# Mutating a minibinder against leucyl/phenylalanyl-tRNA--protein transferase

The target is bacterial leucyl/phenylalanyl-tRNA--protein transferase, which attaches leucine or phenylalanine to protein N-termini. Its site combines strands bearing aromatic and acidic residues with surrounding loops and helices.

Target sequence: MHPVVTPELVLRAYISGAFPMHIPDEEDQIYWLSPDPRAIIPLERFHLPRSVRRVLRDGRFTTTTDQEFDRVIHGCAGRSETWISSEMITLYTALHEQGFAHSIEVWEGGALVGGLYGVALRGAFFGESMYNEVPNASKVALVDLVSRLRRGNFRLLDTQYLTPHLALFGAIEVDRVDFLGLLQDALTVQSSWSVGQGPNPNKW

Starting binder, 70 residues: MKERRVSPKYLKGRFWGDDDDDDDLEEAERFFRNVKFYLFSPEEIRKTSEEYEKIIEELLGLDEEEEEEE

Predicted starting complex, target first:
């Protein structure tokens, strides 16, 4: 019998530095995890790779926010091995309806070709997952995210743990204790998740 | 805090896209080798978050509902 998981419990977990993952080949339940070290992208030192800058200037992609959260989270969950169960989708859809979870959609010629989703709490954004169906769409989503977070007075972009992909954009590891301090500071800051223009390559 | 090992295959999809599948599992494992995952129960989360109850109430709009009744 699995405990009931609510949006409130998820918010309490984020505030405490933990996050949920469903692990299907264990006891098939949601686990509450906090990594040490923790990975972040320092918003003021975000690195825009030259190849991605070229993709933005080519003008093939446009971005929106919060128009297709359901399609974005399902796109992220479509991998063969994933922690994004149907229970997680239901939970984060509820967080989206309450104004905590947000999506970025990446469009090419009217088709949704990628995106990302995450949770915004005060000055912190917790990046949850991203996907792409064509090359570079998830990278465009990440650049759009950082641009919006900067405009919205966010202080912290959490990526949980470091990957080779995120390292290219300037992600770094910090000790968990230092992360908790950054999180507490971010929770004192008001932020806004605004709808706006996509990333501008000349502003990087 | 209890430590848990998390298989890299379940970490792969968190906050990277499908074209990052060219980063093979062995490379991703090198990134995760020194990461410890601490496991928390719902009870531990509720207890730890008690000191933030005011923030939680503000996020959920519970204190605003009380003020609007006036």
């Amino acid at each position: 019998m699995h405990p009931v998981v609510t949006p409130e419990l998820v918010l309490r977990a984020y505030i405490s530095g933990a996050f949920p993952m469903h692990i299907p080949d264990e006891e098939d339940q949601i686990y509450w995890l906090s990594p040490d070290p923790r990975a972040i992208i320092p918003l003021e030192r975000f690195h825009l790779p030259r190849s991605v800058r070229r993709v933005l200037r080519d003008g093939r992609f446009t971005t929106t926010t919060d128009q297709e959260f359901d399609r974005v989270i399902h796109g992220c969950a479509g991998r063969s091995e994933t922690w994004i169960s149907s229970e997680m989708i239901t939970l984060y859809t509820a967080l989206h309806e309450q104004g905590f979870a947000h999506s970025i959609e990446v469009w090419e010629g009217g088709a949704l070709v990628g995106g990302l989703y995450g949770v915004a709490l005060r000055g912190a954004f917790f990046g949850e997952s991203m996907y792409n169906e064509v090359p570079n769409a998830s990278k465009v989503a990440l650049v759009d995210l950082v641009s919006r977070l900067r405009r919205g007075n966010f202080r912290l972009l959490d990526t949980q743990y470091l990957t080779p992909h995120l390292a290219l954009f300037g992600a770094i590891e910090v000790d968990r204790v230092d992360f908790l301090g950054l999180l507490q500071d971010a929770l004192t800051v008001q932020s806004s998740w605004s709808v706006g223009q996509g990333p501008n390559p000349n502003k990087w | 805090m209890k430590e848990r090992r998390v298989s890299p295959k379940y970490l792969k999809g968190r906050f990277w896209g499908d074209d990052d599948d060219d980063d093979d599992l062995e490379e991703a494992e090198r990134f995760f080798r020194n990461v410890k995952f601490y496991l928390f129960s719902p009870e531990e989360i509720r207890k730890t978050s008690e000191e933030y109850e005011k923030i939680i109430e503000e996020l959920l709009g519970l204190d605003e509902e009380e003020e609007e009744e006036e």

Every structure and binding outcome here comes from computation, not experiment. Mutated positions always belong to the binder.

## Trial 1: D to V at position 18, L to M at position 39

Problem: How do these mutations change binding?

Solution: Predicted binding stays as it is. V18 trades a backbone hydrogen bond to target N132 for packing against target Y131, while M39 adds contact with target L33. Gains and losses may cancel.

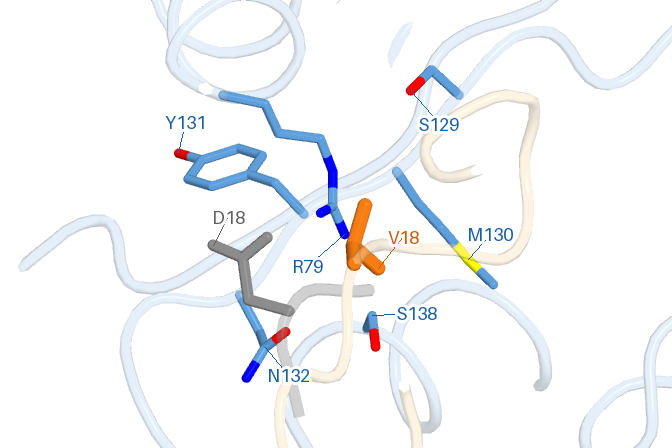
D to V at position 18 near target Y131 and N132, with the old side chain gray, the new orange and target residues blue. These views use one predicted model apiece and draw its polar contacts as dashes; the description keeps to bonds found in a majority of the models.

## Trial 2: G to K at position 13, W to L at position 16

Problem: Is complex formation favoured or disfavoured?

Solution: Neither, by prediction. Position 13 keeps its backbone hydrogen bond to target S129 but loses the one to R79. The smaller L16 still meets target T163 and adds H165.

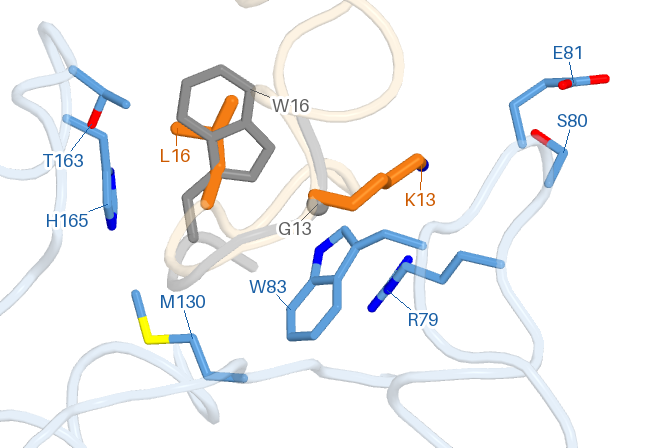
G to K at position 13 and W to L at position 16, with target R79, T163 and H165.

## Trial 3: G to M at position 17, E to S at position 58

Problem: Does this pair make the association less stable?

Solution: No, modelled stability is about the same. M17 nestles among target M130, L142 and F169, perhaps offsetting the salt bridge to target R122 lost at position 58.

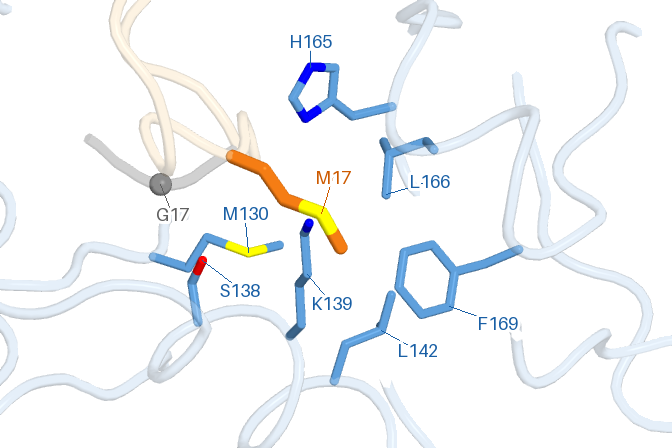
G to M at position 17, with target M130, L142 and F169.

## Trial 4: F to Y at position 37, L to S at position 60

Problem: How would this variant fare against the best design so far?

Solution: It is predicted to fare worse. Y37 loses contact with target Y161, and S60 gives up leucine's packing against target E8, L11 and F100. Both add polarity to largely hydrophobic contacts, so either could be responsible.

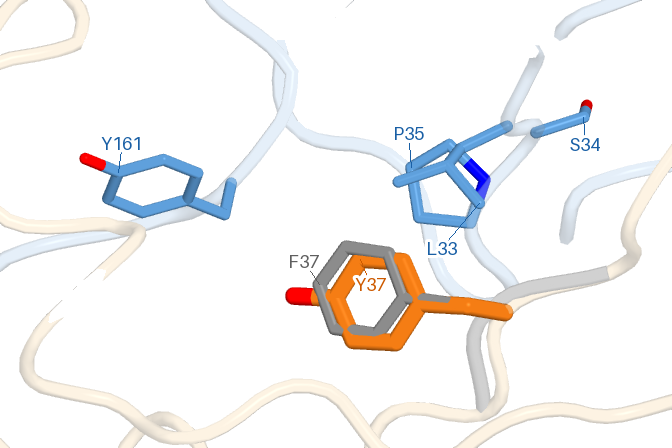
F to Y at position 37, with target L33, P35 and Y161.

## Trial 5: F to W at position 31, Y to K at position 38

Problem: Does this variant lose affinity?

Solution: No, predicted affinity is preserved. W31 covers target L162, T163 and P164 as phenylalanine does. K38 loses contact with target D36 but keeps pairing with S34 through the backbone.

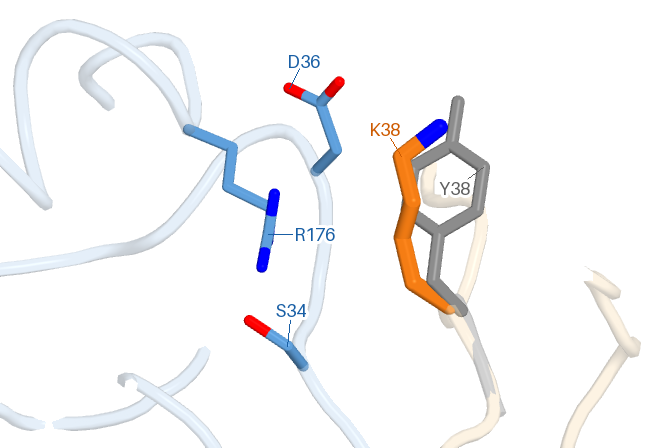
Y to K at position 38, with target S34, D36 and R176.

## Trial 6: F to L at position 40, L to I at position 59

Problem: What do these mutations do to binding?

Solution: They leave computed binding much the same. L40 stops touching target S34 but retains its backbone bond to W32. I59 reaches target L121 and R122 as well as F100.

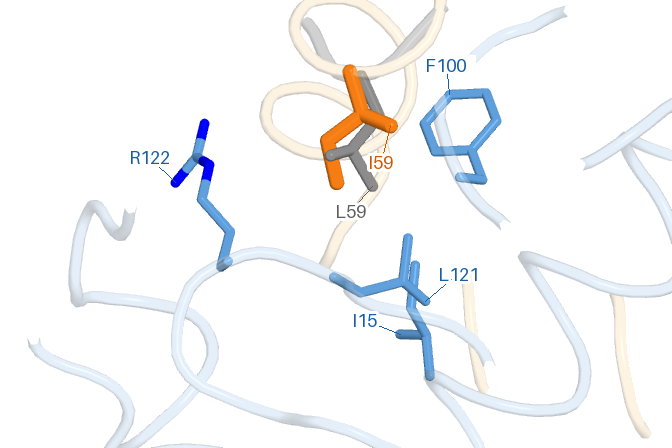
L to I at position 59, with target F100, L121 and R122.

## Trial 7: D to I at position 23, F to Y at position 32

Problem: Does this pair favour or disfavour the complex?

Solution: Neither, in the model. I23 gains contact with target P164, and Y32 adds a hydrogen bond to the backbone of target L162. Extra contacts need not bring improvement.

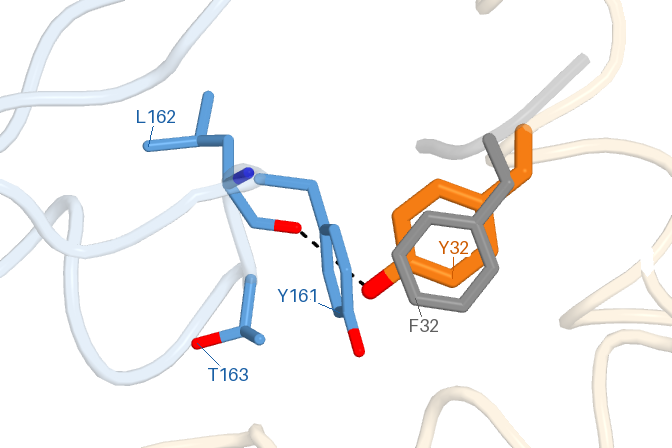
F to Y at position 32, with target Y161 and L162.

## Trial 8: R to K at position 14, D to G at position 18

Problem: Does the association become less stable?

Solution: No, predicted stability holds. K14 keeps the salt bridge to target E128, though arginine's hydrogen bonds to target P20 and Q160 disappear. G18 loses the backbone bond to target N132.

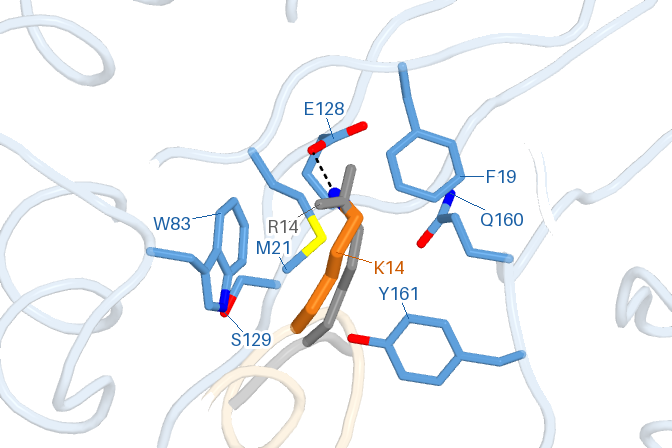
R to K at position 14, with target F19, E128 and Q160.

## Trial 9: P to A at position 42, R to K at position 46

Problem: Were the binder to carry these mutations, how would it compare?

Solution: It is expected to be on par. Both positions still rest against target L9, although the smaller A42 no longer reaches target W32.

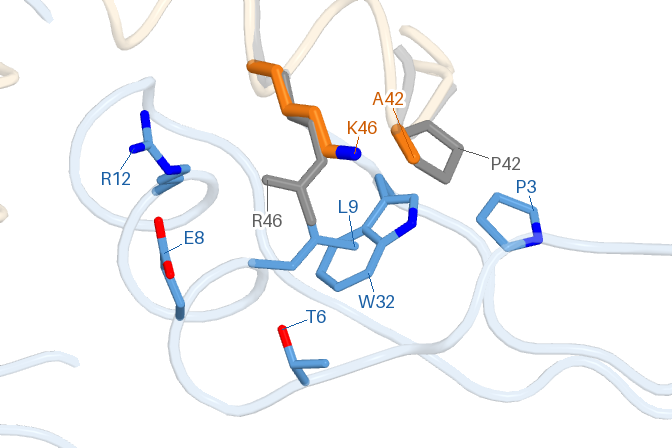
P to A at position 42 and R to K at position 46, with target L9 and W32.

## Trial 10: W to F at position 16, F to L at position 40

Problem: Is affinity lost?

Solution: No, computed affinity is maintained. F16 still lies against target T163, and L40 still pairs with target W32, suggesting that neither position needs its original bulk.

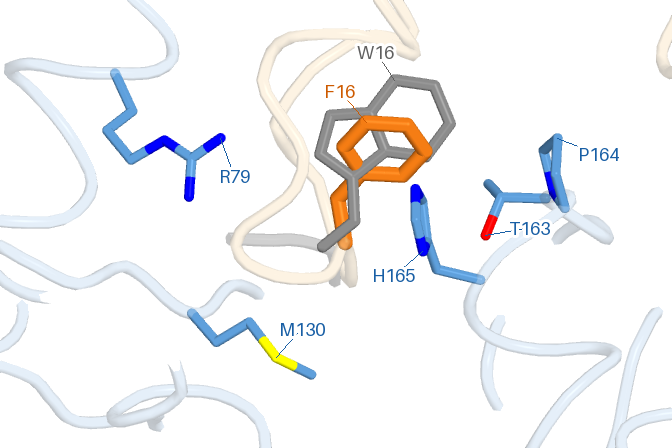
W to F at position 16, with target T163 and H165.

## Trial 11: D to E at position 19, T to D at position 48

Problem: How does binding respond?

Solution: Predicted binding is essentially unchanged. E19 loses hydrogen bonds to target N132 and N136, and D48 only grazes target S16, so these contacts appear dispensable here. The starting binder remains the best design so far.

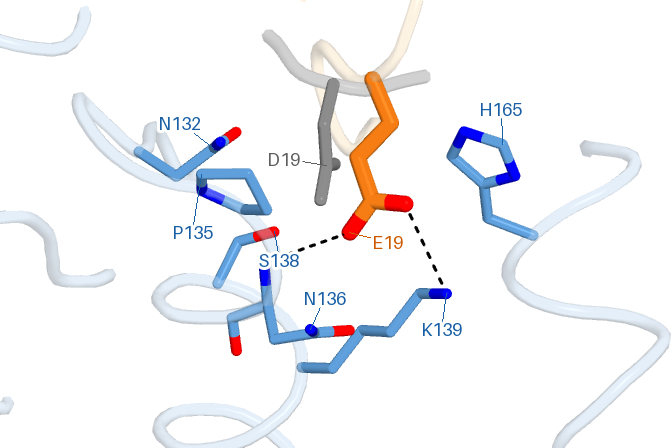
D to E at position 19, with target N132 and N136.

## Trial 12: D to G at position 18, Y to N at position 52

Problem: Is complex formation favoured or disfavoured?

Solution: It is predicted to be favoured, and both mutations carry forward. Position 18 switches its backbone hydrogen bond from target N132 to S138. N52 stays against target I15 but drops the bond to Q184.

Binder G13 and W16 gain backbone bonds to target W83 and T163, respectively, so glycine's flexibility may let the loop settle. However, G18 brings no gain alongside K14 in trial 8, and neither mutation is tested alone.

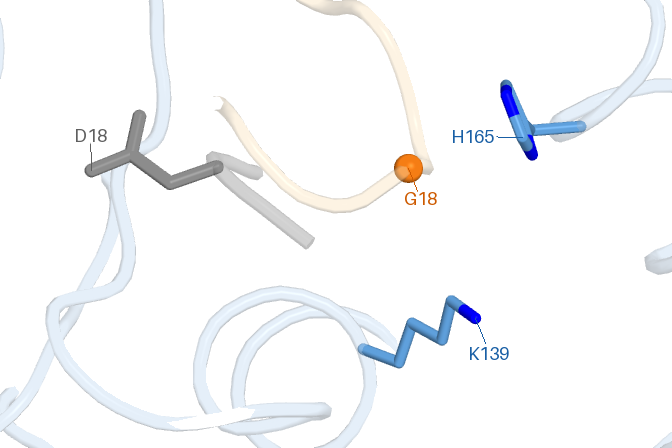
D to G at position 18, with the old binder laid onto the new pose near target K139 and H165.

## Trial 13: G to H at position 18, F to R at position 31

Problem: Do these mutations destabilize the association?

Solution: Yes, modelled stability falls. H18 loses the bond to target S138, while R31 keeps target L162 but loses T163 and P164. Reduced loop flexibility or a charge replacing an aromatic face could explain this.

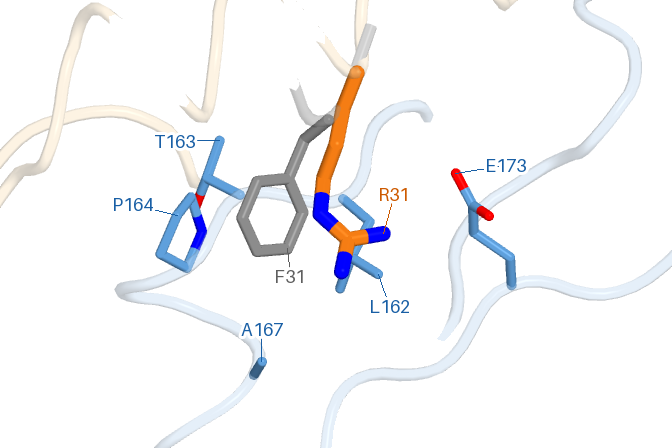
F to R at position 31, with target L162, T163 and P164.

## Trial 14: G to K at position 13, F to L at position 40

Problem: How would this variant fare against the best design so far?

Solution: It is predicted to fare better, and both mutations are kept. K13 preserves the backbone bonds, lies along target R79 and T82, and hydrogen-bonds to the backbone of target S80. L40 keeps pairing with target W32.

Lysine's reach plausibly helps, but neither mutation is isolated. Both appear in earlier neutral pairs, so the benefit may depend on the surrounding sequence.

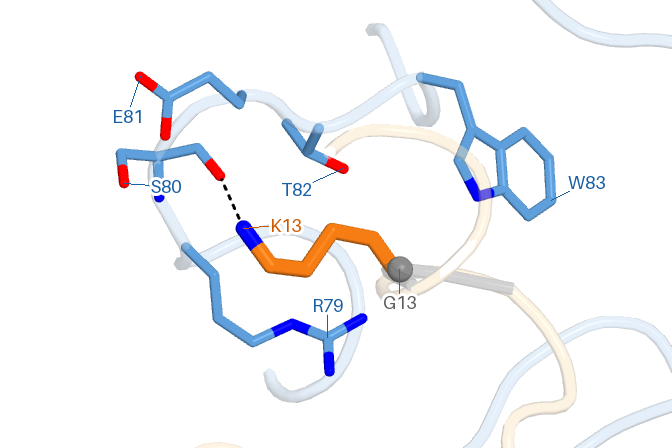
G to K at position 13, with target R79, S80 and T82.

## Trial 15: R to K at position 14, R to K at position 33

Problem: Does this variant lose affinity?

Solution: Yes, predicted affinity drops sharply. K14 keeps the salt bridge to target E128 but loses hydrogen bonds to P20, M130 and Q160, while binder K13 lets go of target R79. Position 33 makes no lasting target contact either way.

Position 14 is the likelier cause. Since trial 8 tolerates lysine there, arginine may matter more in this altered loop.

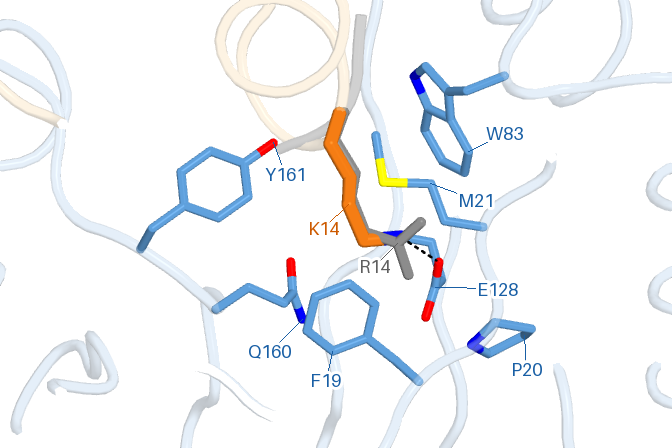
R to K at position 14, with target P20, E128 and Q160.

## What this target wants from a binder

The best design comes from trial 14. It carries K13, G18, L40 and N52, and is predicted to bind far better than the start, with a confidently modelled interface.

Final sequence: MKERRVSPKYLKKRFWGGDDDDDDLEEAERFFRNVKFYLLSPEEIRKTSEENEKIIEELLGLDEEEEEEE

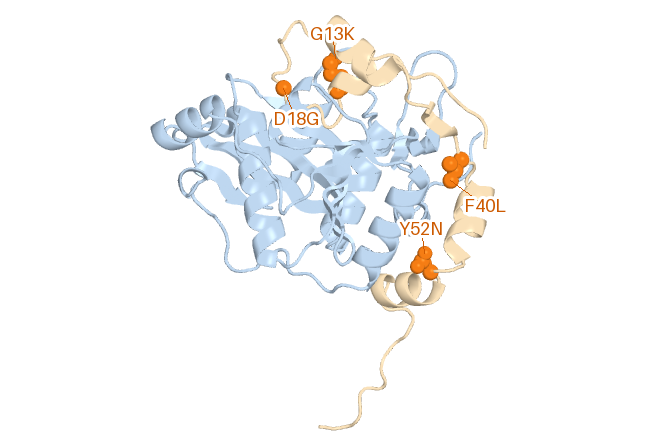
The final complex, with the target pale blue, the binder pale orange and side chains that differ from the start as orange spheres.

The predictions favour binder K13 along the target's R79–T82 loop, R14 reaching target E128 among aromatic rings, and flexible G18 together with N52. Binder F15, never mutated, supplies hydrophobic packing against target L116 and L142.

Elsewhere, they favour an aromatic residue at position 31 over target P164, and nonpolar side chains at 37 and 60. Binder positions 36, 38 and 40 pair with a target strand through their backbones, and the latter two tolerate the substitutions tried.

Changes to avoid, each seen in a pair with weaker predicted binding, are added polarity at 37 and 60, histidine at 18, arginine at 31, and lysine at 14 in the final loop.